Shaping an antibody Fv against a MoaD/ThiS family protein

The target is a MoaD/ThiS family protein from Candidatus Methanosuratincola, possibly a single domain of it. The site spans helical surfaces and adjoining loops, mixing charged and hydrophobic residues. All structures and outcomes here are computed, and none is measured.

Target sequence: MGTVCVRLFADLRERAGRDRAILEFSDRPSIKEVLEKVLVEIPSLEGAVFKNGKFDESYKVMSGKELVPPADFGKKLSDGTVAILPPVSGG

Starting Fv, VH and VL: VH: EVQLQQSGPELVKPGASVKMSCKASGYDFISHTMHWVKQKPGQGLEWIGFILPFLGLTKYNEKFKGKATLTSDKSSSTAYMELSSLTSKDSAVYYCARYDPDLIALDYWGQGTTLTVSS VL: DVLMTQTPLSLPVSLGDQASISCRSSQSLSENDYNLPLEWYLQKPGQSPKLLIYKASNRASGVPDRFSGSGSGTDFTLKISRVEAEDLGVYYCFQDYYSPYTFGGGTKLEIK

Modelled complex:
Amino acid sequence: MGTVCVRLFADLRERAGRDRAILEFSDRPSIKEVLEKVLVEIPSLEGAVFKNGKFDESYKVMSGKELVPPADFGKKLSDGTVAILPPVSGG
Amino acid sequence: EVQLQQSGPELVKPGASVKMSCKASGYDFISHTMHWVKQKPGQGLEWIGFILPFLGLTKYNEKFKGKATLTSDKSSSTAYMELSSLTSKDSAVYYCARYDPDLIALDYWGQGTTLTVSS
Amino acid sequence: DVLMTQTPLSLPVSLGDQASISCRSSQSLSENDYNLPLEWYLQKPGQSPKLLIYKASNRASGVPDRFSGSGSGTDFTLKISRVEAEDLGVYYCFQDYYSPYTFGGGTKLEIK
Repeated sequence: MGTVCVRLFADLRERAGRDRAILEFSDRPSIKEVLEKVLVEIPSLEGAVFKNGKFDESYKVMSGKELVPPADFGKKLSDGTVAILPPVSGG
Repeated sequence: EVQLQQSGPELVKPGASVKMSCKASGYDFISHTMHWVKQKPGQGLEWIGFILPFLGLTKYNEKFKGKATLTSDKSSSTAYMELSSLTSKDSAVYYCARYDPDLIALDYWGQGTTLTVSS
Repeated sequence: DVLMTQTPLSLPVSLGDQASISCRSSQSLSENDYNLPLEWYLQKPGQSPKLLIYKASNRASGVPDRFSGSGSGTDFTLKISRVEAEDLGVYYCFQDYYSPYTFGGGTKLEIK
């Protein structure tokens, strides 16, 4: 599937000036590939959720409704929606 | 303290290629994208693309795909732009410029490299 | 491509005048009003461009307070309250929200 919707929340939405990025891929991407393309599409995320192009693992990544641990970032997506969530909620 | 030192002027013939450099100092080279901008004599500015040096990630203005190739060398803190299949339309001053993601702006610029393509 | 239209193309002034430069984008530059990715650059004769204003209204380090930026949506303005000789040159607006990133055509600030 070619299209992945990446949702941005809180400070990331403000920094990016948008609440989502729509990314196109030729093949089914991994989370790692999605995150790299998000940074290329929205360079202002460097220094926030990325440091030196590397994803800050204190942020949470959801694929559909499932939390994706960093160890699984190499696995191919099963859902066309990805969310990047801030490290703390709810207190 | 941030400085971007570009390579010297180039005089080349049509059909050739040229590779110009932009050496960065005074900051952590891999932490910022490096942008390239074209300015024809007496004319405005045109964005070419950028490179993020840590992973070699690039983005190009579609107009310059196939014309420009952006690379970098982390060990020398140097960004490069190669221009291929040169014509007189490529004669211009080319700038490198550092992107600051907190400012969302190009905060430091090199001095420019003048390219003259002449038969 | 987002077209950035600057007016005027040439702005003759006397020293001490106020100056106002307009930049209009063909599309809104953000879905919200935070961190607007619109900058102003000044290129003095024989020099590289230099950042004046970022995020539409913030002065870069070392830029005098006689410079101010404003605007949102598609309409942006750079104002100089009292033009000095060092302010002469070509002013460019720039958007880095939609790829390809685009500059305005430039406004030359020059003495009458």

Numbering runs sequentially along each chain. Binder residues are marked VH or VL, and unmarked residues belong to the target. Each candidate is compared with the running best, initially the starting Fv.

What does VH L52V do? In CDR-H2, VH Leu52 rests against the target's Leu39. The modelled interface is essentially unchanged, and the mutation is not kept. Valine only grazes Leu39 and Gly53, so a looser hydrophobic fit seems tolerable here.

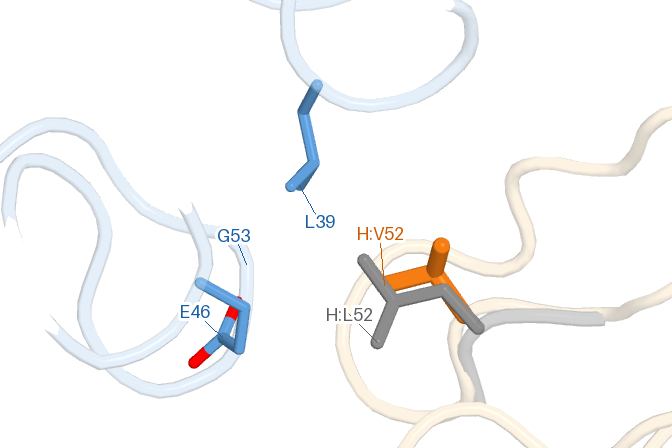
VH L52V near Leu39, Glu46 and Gly53, with the old side chain gray, the new one orange and target residues blue. Here and below, any dashes link polar atoms that lie close in one sampled model; the discussion ignores those that don't recur across predictions.

How do VL N32Y and Y97D fare together? VL Asn32 in CDR-L1 contacts Gly17, while VL Tyr97 in CDR-L3 lies against Gly17 and Arg18 and hydrogen-bonds to both. The pair is predicted to destabilize the complex severely. No reliable binding arrangement emerges; added bulk at VL 32 or the lost ring at VL 97 could be responsible.

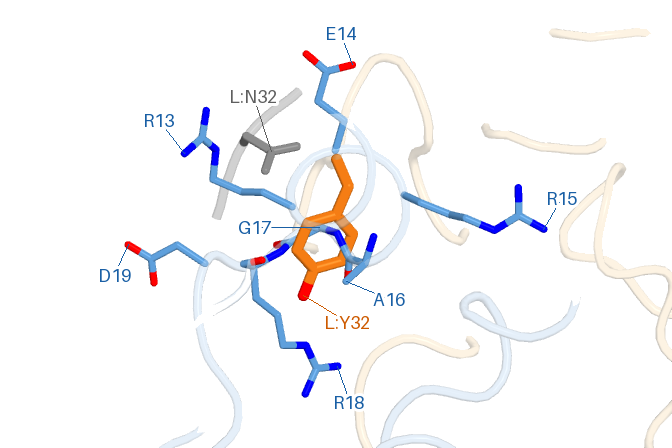
VL N32Y laid onto the earlier design's pose, beside target residues Arg13 through Asp19.

What follows from VH F54Y with VL S30E? VH Phe54 in CDR-H2 touches Asn52, and VL Ser30 in CDR-L1 hydrogen-bonds to the Gly17 backbone. This candidate is a poorer predicted binder. The tyrosine adds contact with Gly53, but the glutamate finds no lasting partner, and neighboring VL Glu31 loses its hold on Gly17, Arg18 and Asp19. Extra negative charge near Asp19 may unsettle the loop, though neither mutation is tested alone.

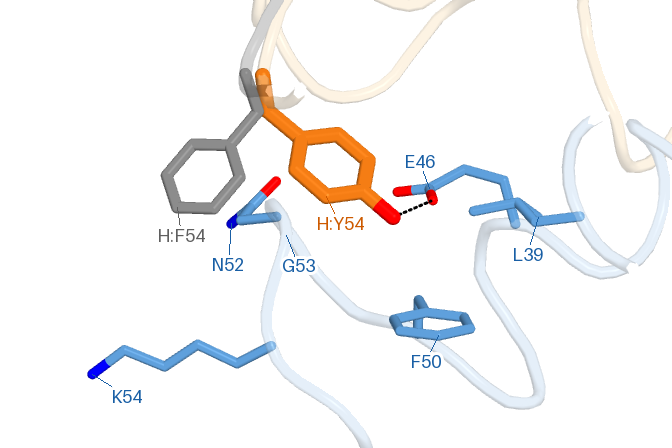
VH F54Y among Leu39, Glu46, Phe50, Asn52, Gly53 and Lys54.

What about VH F54M and P101D? VH Phe54 meets Asn52, and VH Pro101 in CDR-H3 sits against Ser44 and Glu46. The modelled interface deteriorates sharply, leaving the Fv with no dependable placement. Aspartate might repel Glu46 and loosen the loop, but the lost aromatic ring could also matter.

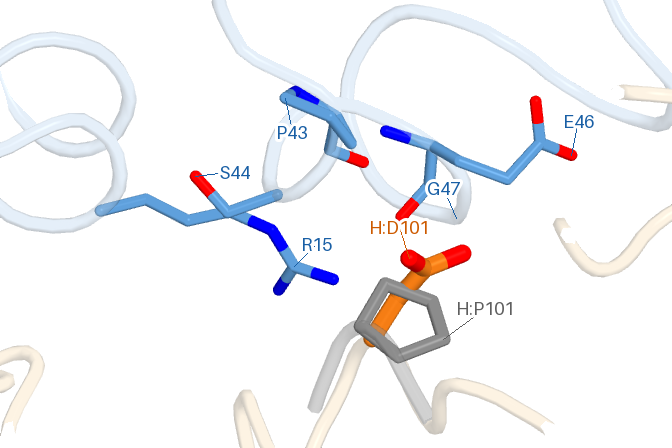
VH P101D laid onto the earlier design's pose, near Arg15, Ser44 and Glu46.

How does the complex respond to VH D28E and L57V? VH Asp28 in CDR-H1 just brushes Asn52, whereas VH Leu57 in CDR-H2 leans on Val40. These mutations are predicted to diminish binding greatly, and the binding geometry becomes uncertain. Valine may be too short to cover Val40, although the two changes cannot be separated.

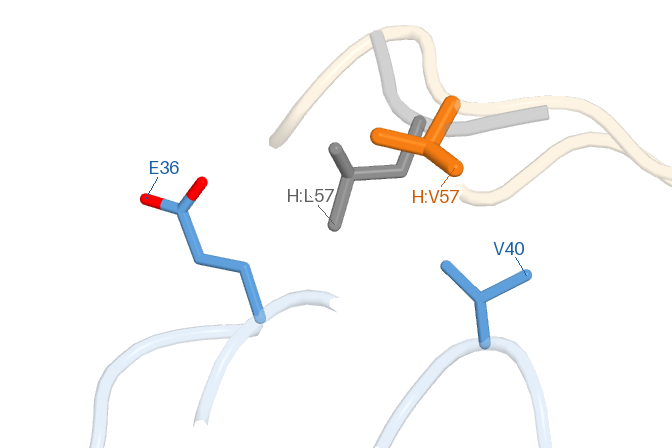
VH L57V beside Glu36 and Val40.

What happens with VH L57R and VL Y97W? The leucine covers Val40, and the tyrosine lies along Gly17 and Arg18. The result is a far poorer predicted binder, with no trustworthy docking. A charge against hydrophobic Val40, or an oversized ring against the target loop, could explain it.

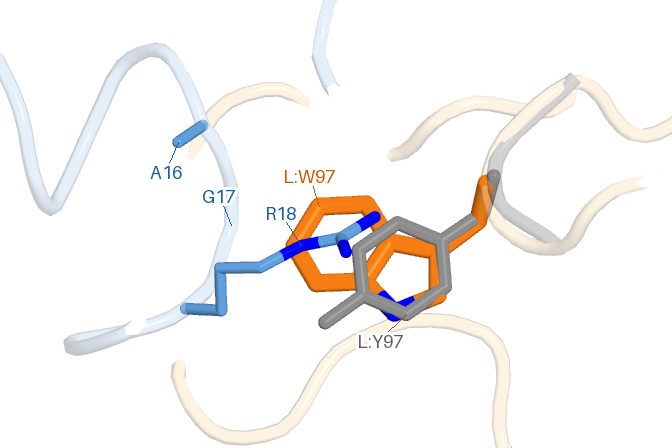
VL Y97W laid onto the earlier design's pose, near Ala16, Gly17 and Arg18.

What is the effect of VL N32Q alone? VL Asn32 sits against Gly17, and glutamine carries the same amide one carbon farther out. The mutation is predicted to destabilize the complex drastically. With no credible pose to inspect, the cause is uncertain, but space beside Gly17 may be tight, which would also fit the earlier tyrosine result.

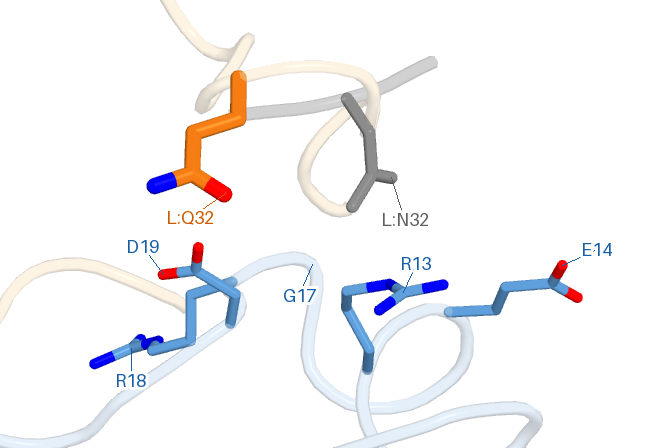
VL N32Q laid onto the earlier design's pose, near Arg13, Glu14, Gly17, Arg18 and Asp19.

Where do VH L52I and VL Y97F lead? VH Leu52 touches Leu39, and VL Tyr97 combines ring contact with hydrogen bonds to Gly17 and Arg18. The modelled interface improves, and both mutations enter the running best. Isoleucine reaches Val40 as well as Leu39. Phenylalanine gives up the bond to Gly17 but keeps the ring contacts and the backbone hydrogen bond to Arg18, while VL Glu31 moves off Asp19. Broader hydrophobic coverage may help, though the credit belongs to the pair.

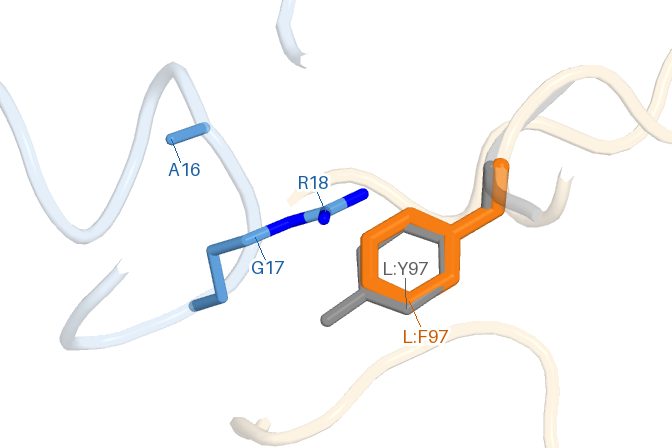
VL Y97F beside Ala16, Gly17 and Arg18.

What comes of VL Y34F and Y101F? VL Tyr34 in CDR-L1 rests on Glu14, and VL Tyr101 in CDR-L3 skims Pro43. Predicted binding holds level, so the running best stands. VL Phe34 still meets Glu14, while VL Phe101 has no persistent contact. Neither hydroxyl appears important at this stage.

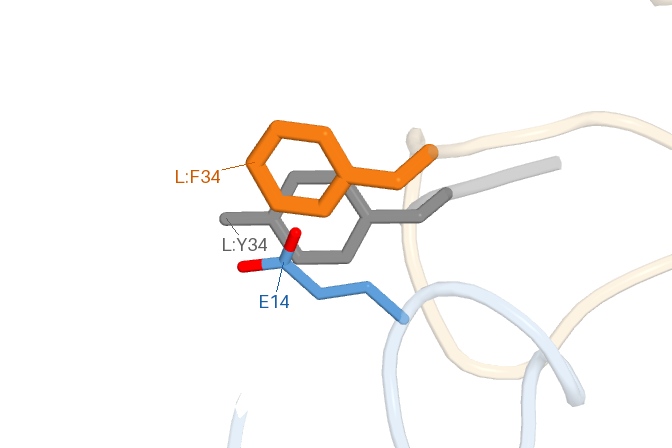
VL Y34F next to Glu14.

What does VL P37H change? VL Pro37 in CDR-L1 makes no regular contact with the target. The mutation is predicted to boost binding and is carried forward. Histidine hydrogen-bonds to the Arg15 backbone, which proline cannot do, and this probably anchors the loop. Nearby contacts shift: VL Tyr34 reaches Arg13 and VL Glu31 returns to Asp19, while VL Ser30 and VL Asn32 let go of Gly17.

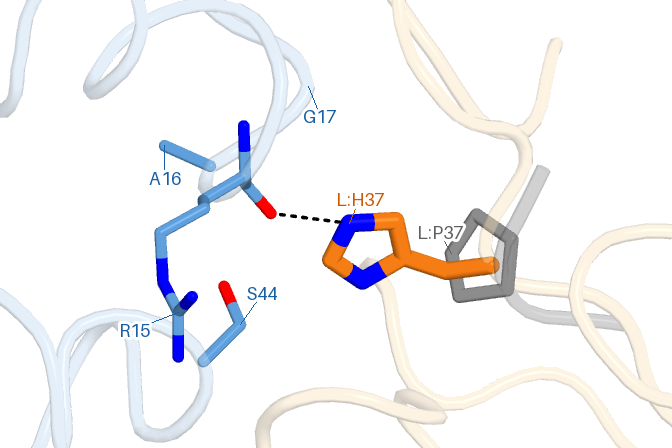
VL P37H near Arg15, Ala16, Gly17 and Ser44.

How do VL Y34N and Y101R compare? VL Tyr34 now spans Arg13, Glu14 and Gly17 through Asp19, hydrogen-bonding to Asp19; VL Tyr101 lightly touches Glu41 and Pro43. The modelled interface deteriorates badly. Asparagine reaches only Glu14, VL Asn35 loses hydrogen bonds to that residue, and arginine forms no salt bridge with Glu41. Losing the broad ring at VL 34 is a likely cause, consistent with phenylalanine being tolerated, but the arginine may contribute.

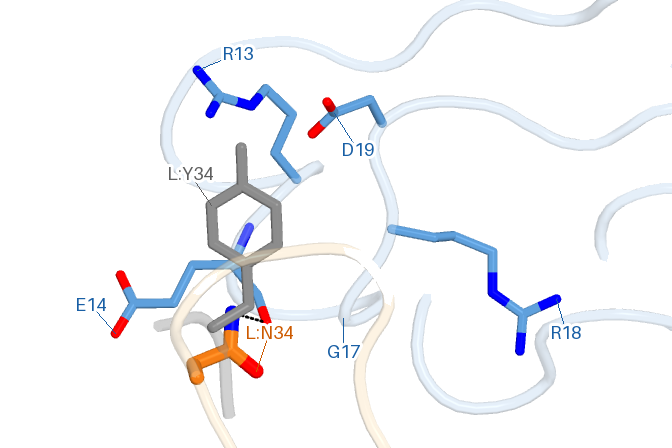
VL Y34N among Arg13, Glu14, Gly17, Arg18 and Asp19.

What do VH I30T and P53I bring? VH Ile30 in CDR-H1 contacts Asn52, while VH Pro53 in CDR-H2 has no consistent target partner. The pair is predicted to stabilize the complex and joins the running best. Neither new residue holds a steady contact, so the contacts do not explain the gain. A change in loop shape is one possibility.

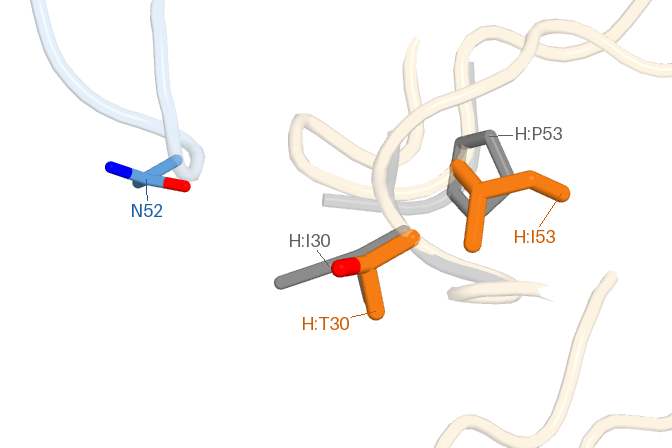
VH I30T and P53I, shown with the target's Asn52.

How does VH T33H behave? In the running best, VH Thr33 in CDR-H1 hydrogen-bonds to Glu46 through both backbone and side chain. The candidate is a comparable predicted binder and is set aside. Histidine keeps a hydrogen bond to Glu46 and adds contact with Pro43, but VH Phe54 slips from Leu39, Glu46 and Phe50 toward Asn52 and Lys54. The gains and losses may cancel.

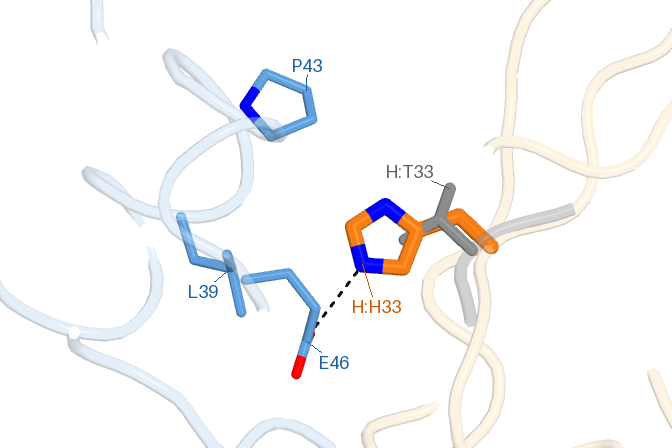
VH T33H near Leu39, Pro43 and Glu46.

What results from VH I52F with P101A? VH Ile52 covers Leu39 and Val40; VH Pro101 contacts Ser44 and Glu46 and now makes a backbone hydrogen bond to Arg15. Together the mutations are predicted to diminish binding. Phenylalanine extends to Pro43 and Glu46, but alanine lacks the Arg15 bond, VH Thr33 loses its backbone bond to Glu46, and VH Phe54 leaves Phe50. Crowding by the ring or a slacker CDR-H3 could be the cause.

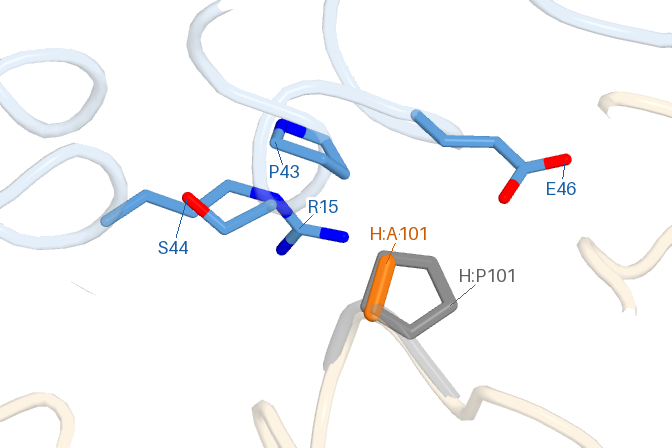
VH P101A near Arg15, Pro43, Ser44 and Glu46.

Does VL N32G make a difference? By now VL Asn32 only brushes Asp19. The modelled interface is about as good as before, and asparagine stays. Glycine makes no stable contact; VL Ser30 regains its bond to Gly17 as VL Glu31 and VL Tyr34 lose theirs to Asp19. The side chain seems dispensable in this setting, even though longer ones fared poorly in the starting Fv.

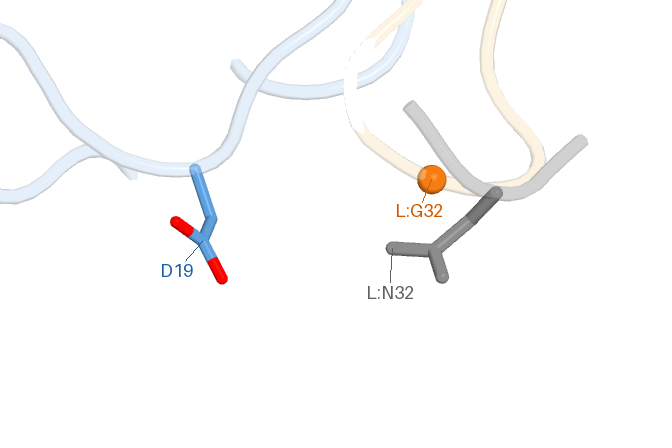
VL N32G beside Asp19.

What does VH Y99W do? VH Tyr99 in CDR-H3 lies against Pro43 and Ser44 and hydrogen-bonds to the Ser44 backbone. The mutation is predicted to destabilize the complex. Tryptophan retains only Pro43, and VH Thr33 loses its backbone bond to Glu46. Tyrosine's shape and hydroxyl apparently suit this spot better than a larger ring.

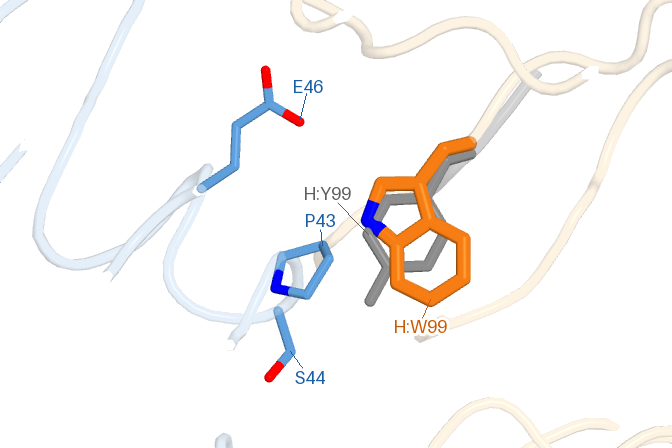
VH Y99W near Pro43, Ser44 and Glu46.

And VH Y99W combined with VL N32D? VH Tyr99 holds Pro43 and Ser44, while VL Asn32 sits at the edge of Asp19. This too is a poorer predicted binder. Tryptophan again misses Ser44, aspartate finds no steady partner, and VL Tyr34 loses Asp19. Charge repulsion may play a part, but the tryptophan alone could account for the decline.

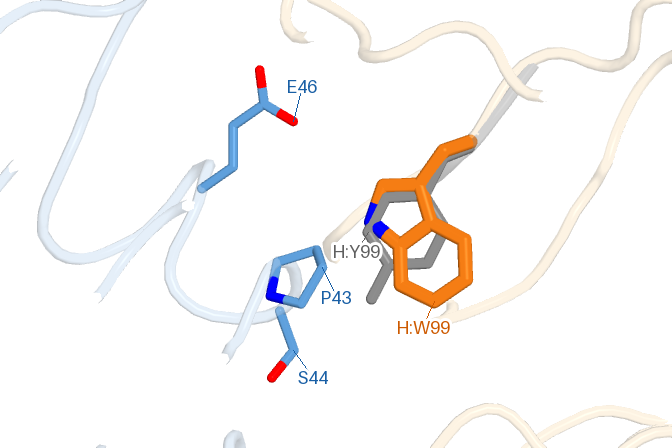
VH Y99W in the candidate with VL N32D, near Pro43, Ser44 and Glu46.

What happens under VH Y99I and P101G? These CDR-H3 residues together cover Pro43, Ser44 and Glu46, with hydrogen bonds to Ser44 and Arg15. The modelled interface deteriorates. Isoleucine merely grazes Glu46, and glycine keeps the backbone bond to Arg15 but none of proline's side-chain contact. Both positions lose Ser44, a plausible reason for the decline.

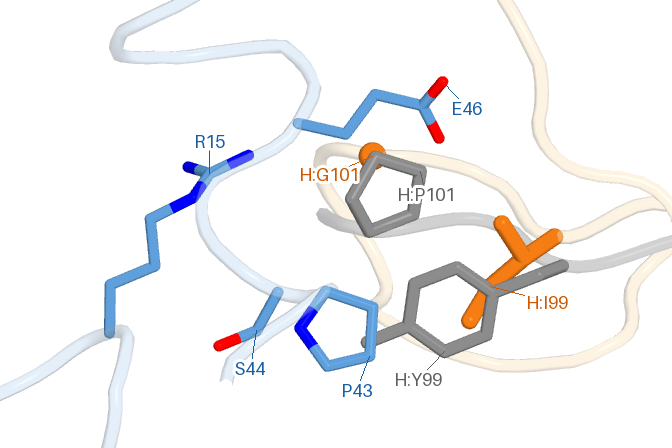
VH Y99I and P101G near Arg15, Pro43, Ser44 and Glu46.

The overall best carries VH I30T, L52I and P53I with VL P37H and Y97F. It is a far better predicted binder than the starting Fv, and its interface is modelled with confidence.

Final Fv: VH: EVQLQQSGPELVKPGASVKMSCKASGYDFTSHTMHWVKQKPGQGLEWIGFIIIFLGLTKYNEKFKGKATLTSDKSSSTAYMELSSLTSKDSAVYYCARYDPDLIALDYWGQGTTLTVSS VL: DVLMTQTPLSLPVSLGDQASISCRSSQSLSENDYNLHLEWYLQKPGQSPKLLIYKASNRASGVPDRFSGSGSGTDFTLKISRVEAEDLGVYYCFQDFYSPYTFGGGTKLEIK

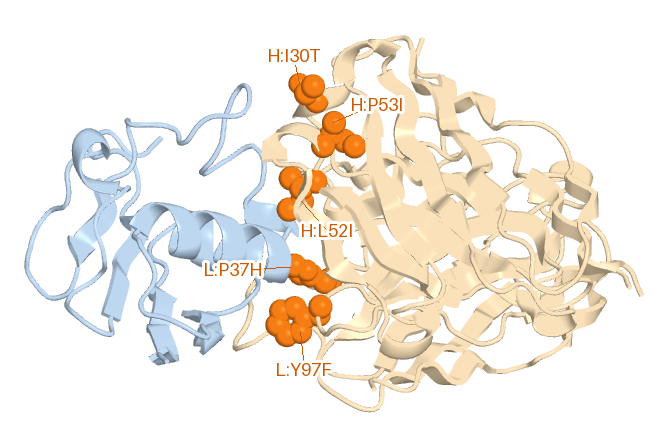
The whole final complex, with the target pale blue, the binder pale orange and side chains that differ from the start as orange spheres.

Over the target's Leu39, Val40 and Pro43, the predictions favor a hydrophobic CDR-H2 face: isoleucine at VH 52, phenylalanine at VH 50 and 54, and leucine at VH 57. Around Ser44 and Glu46, they favor tyrosine at VH 99, proline at VH 101 and a hydrogen-bonding residue at VH 33. Salt bridges from VH Lys59 to Glu41 and VH Asp102 to Arg15 are present in both the starting and final models, though neither is tested by mutation.

Along Arg13 through Asp19, the predictions favor aromatic rings at VL 34 and 97, with phenylalanine sufficient at 97, and backbone hydrogen bonding from VL His37, supported by VL Glu31 and VL Asn35. They also favor VH Thr30 with VH Ile53, for reasons the contacts leave open. The clearest things to avoid are a longer side chain at VL 32 and tryptophan at VH 99. Paired mutations argue more tentatively against added acidic residues near Asp19 or Glu46, a short or charged residue at VH 57, and a bulky ring at VH 52.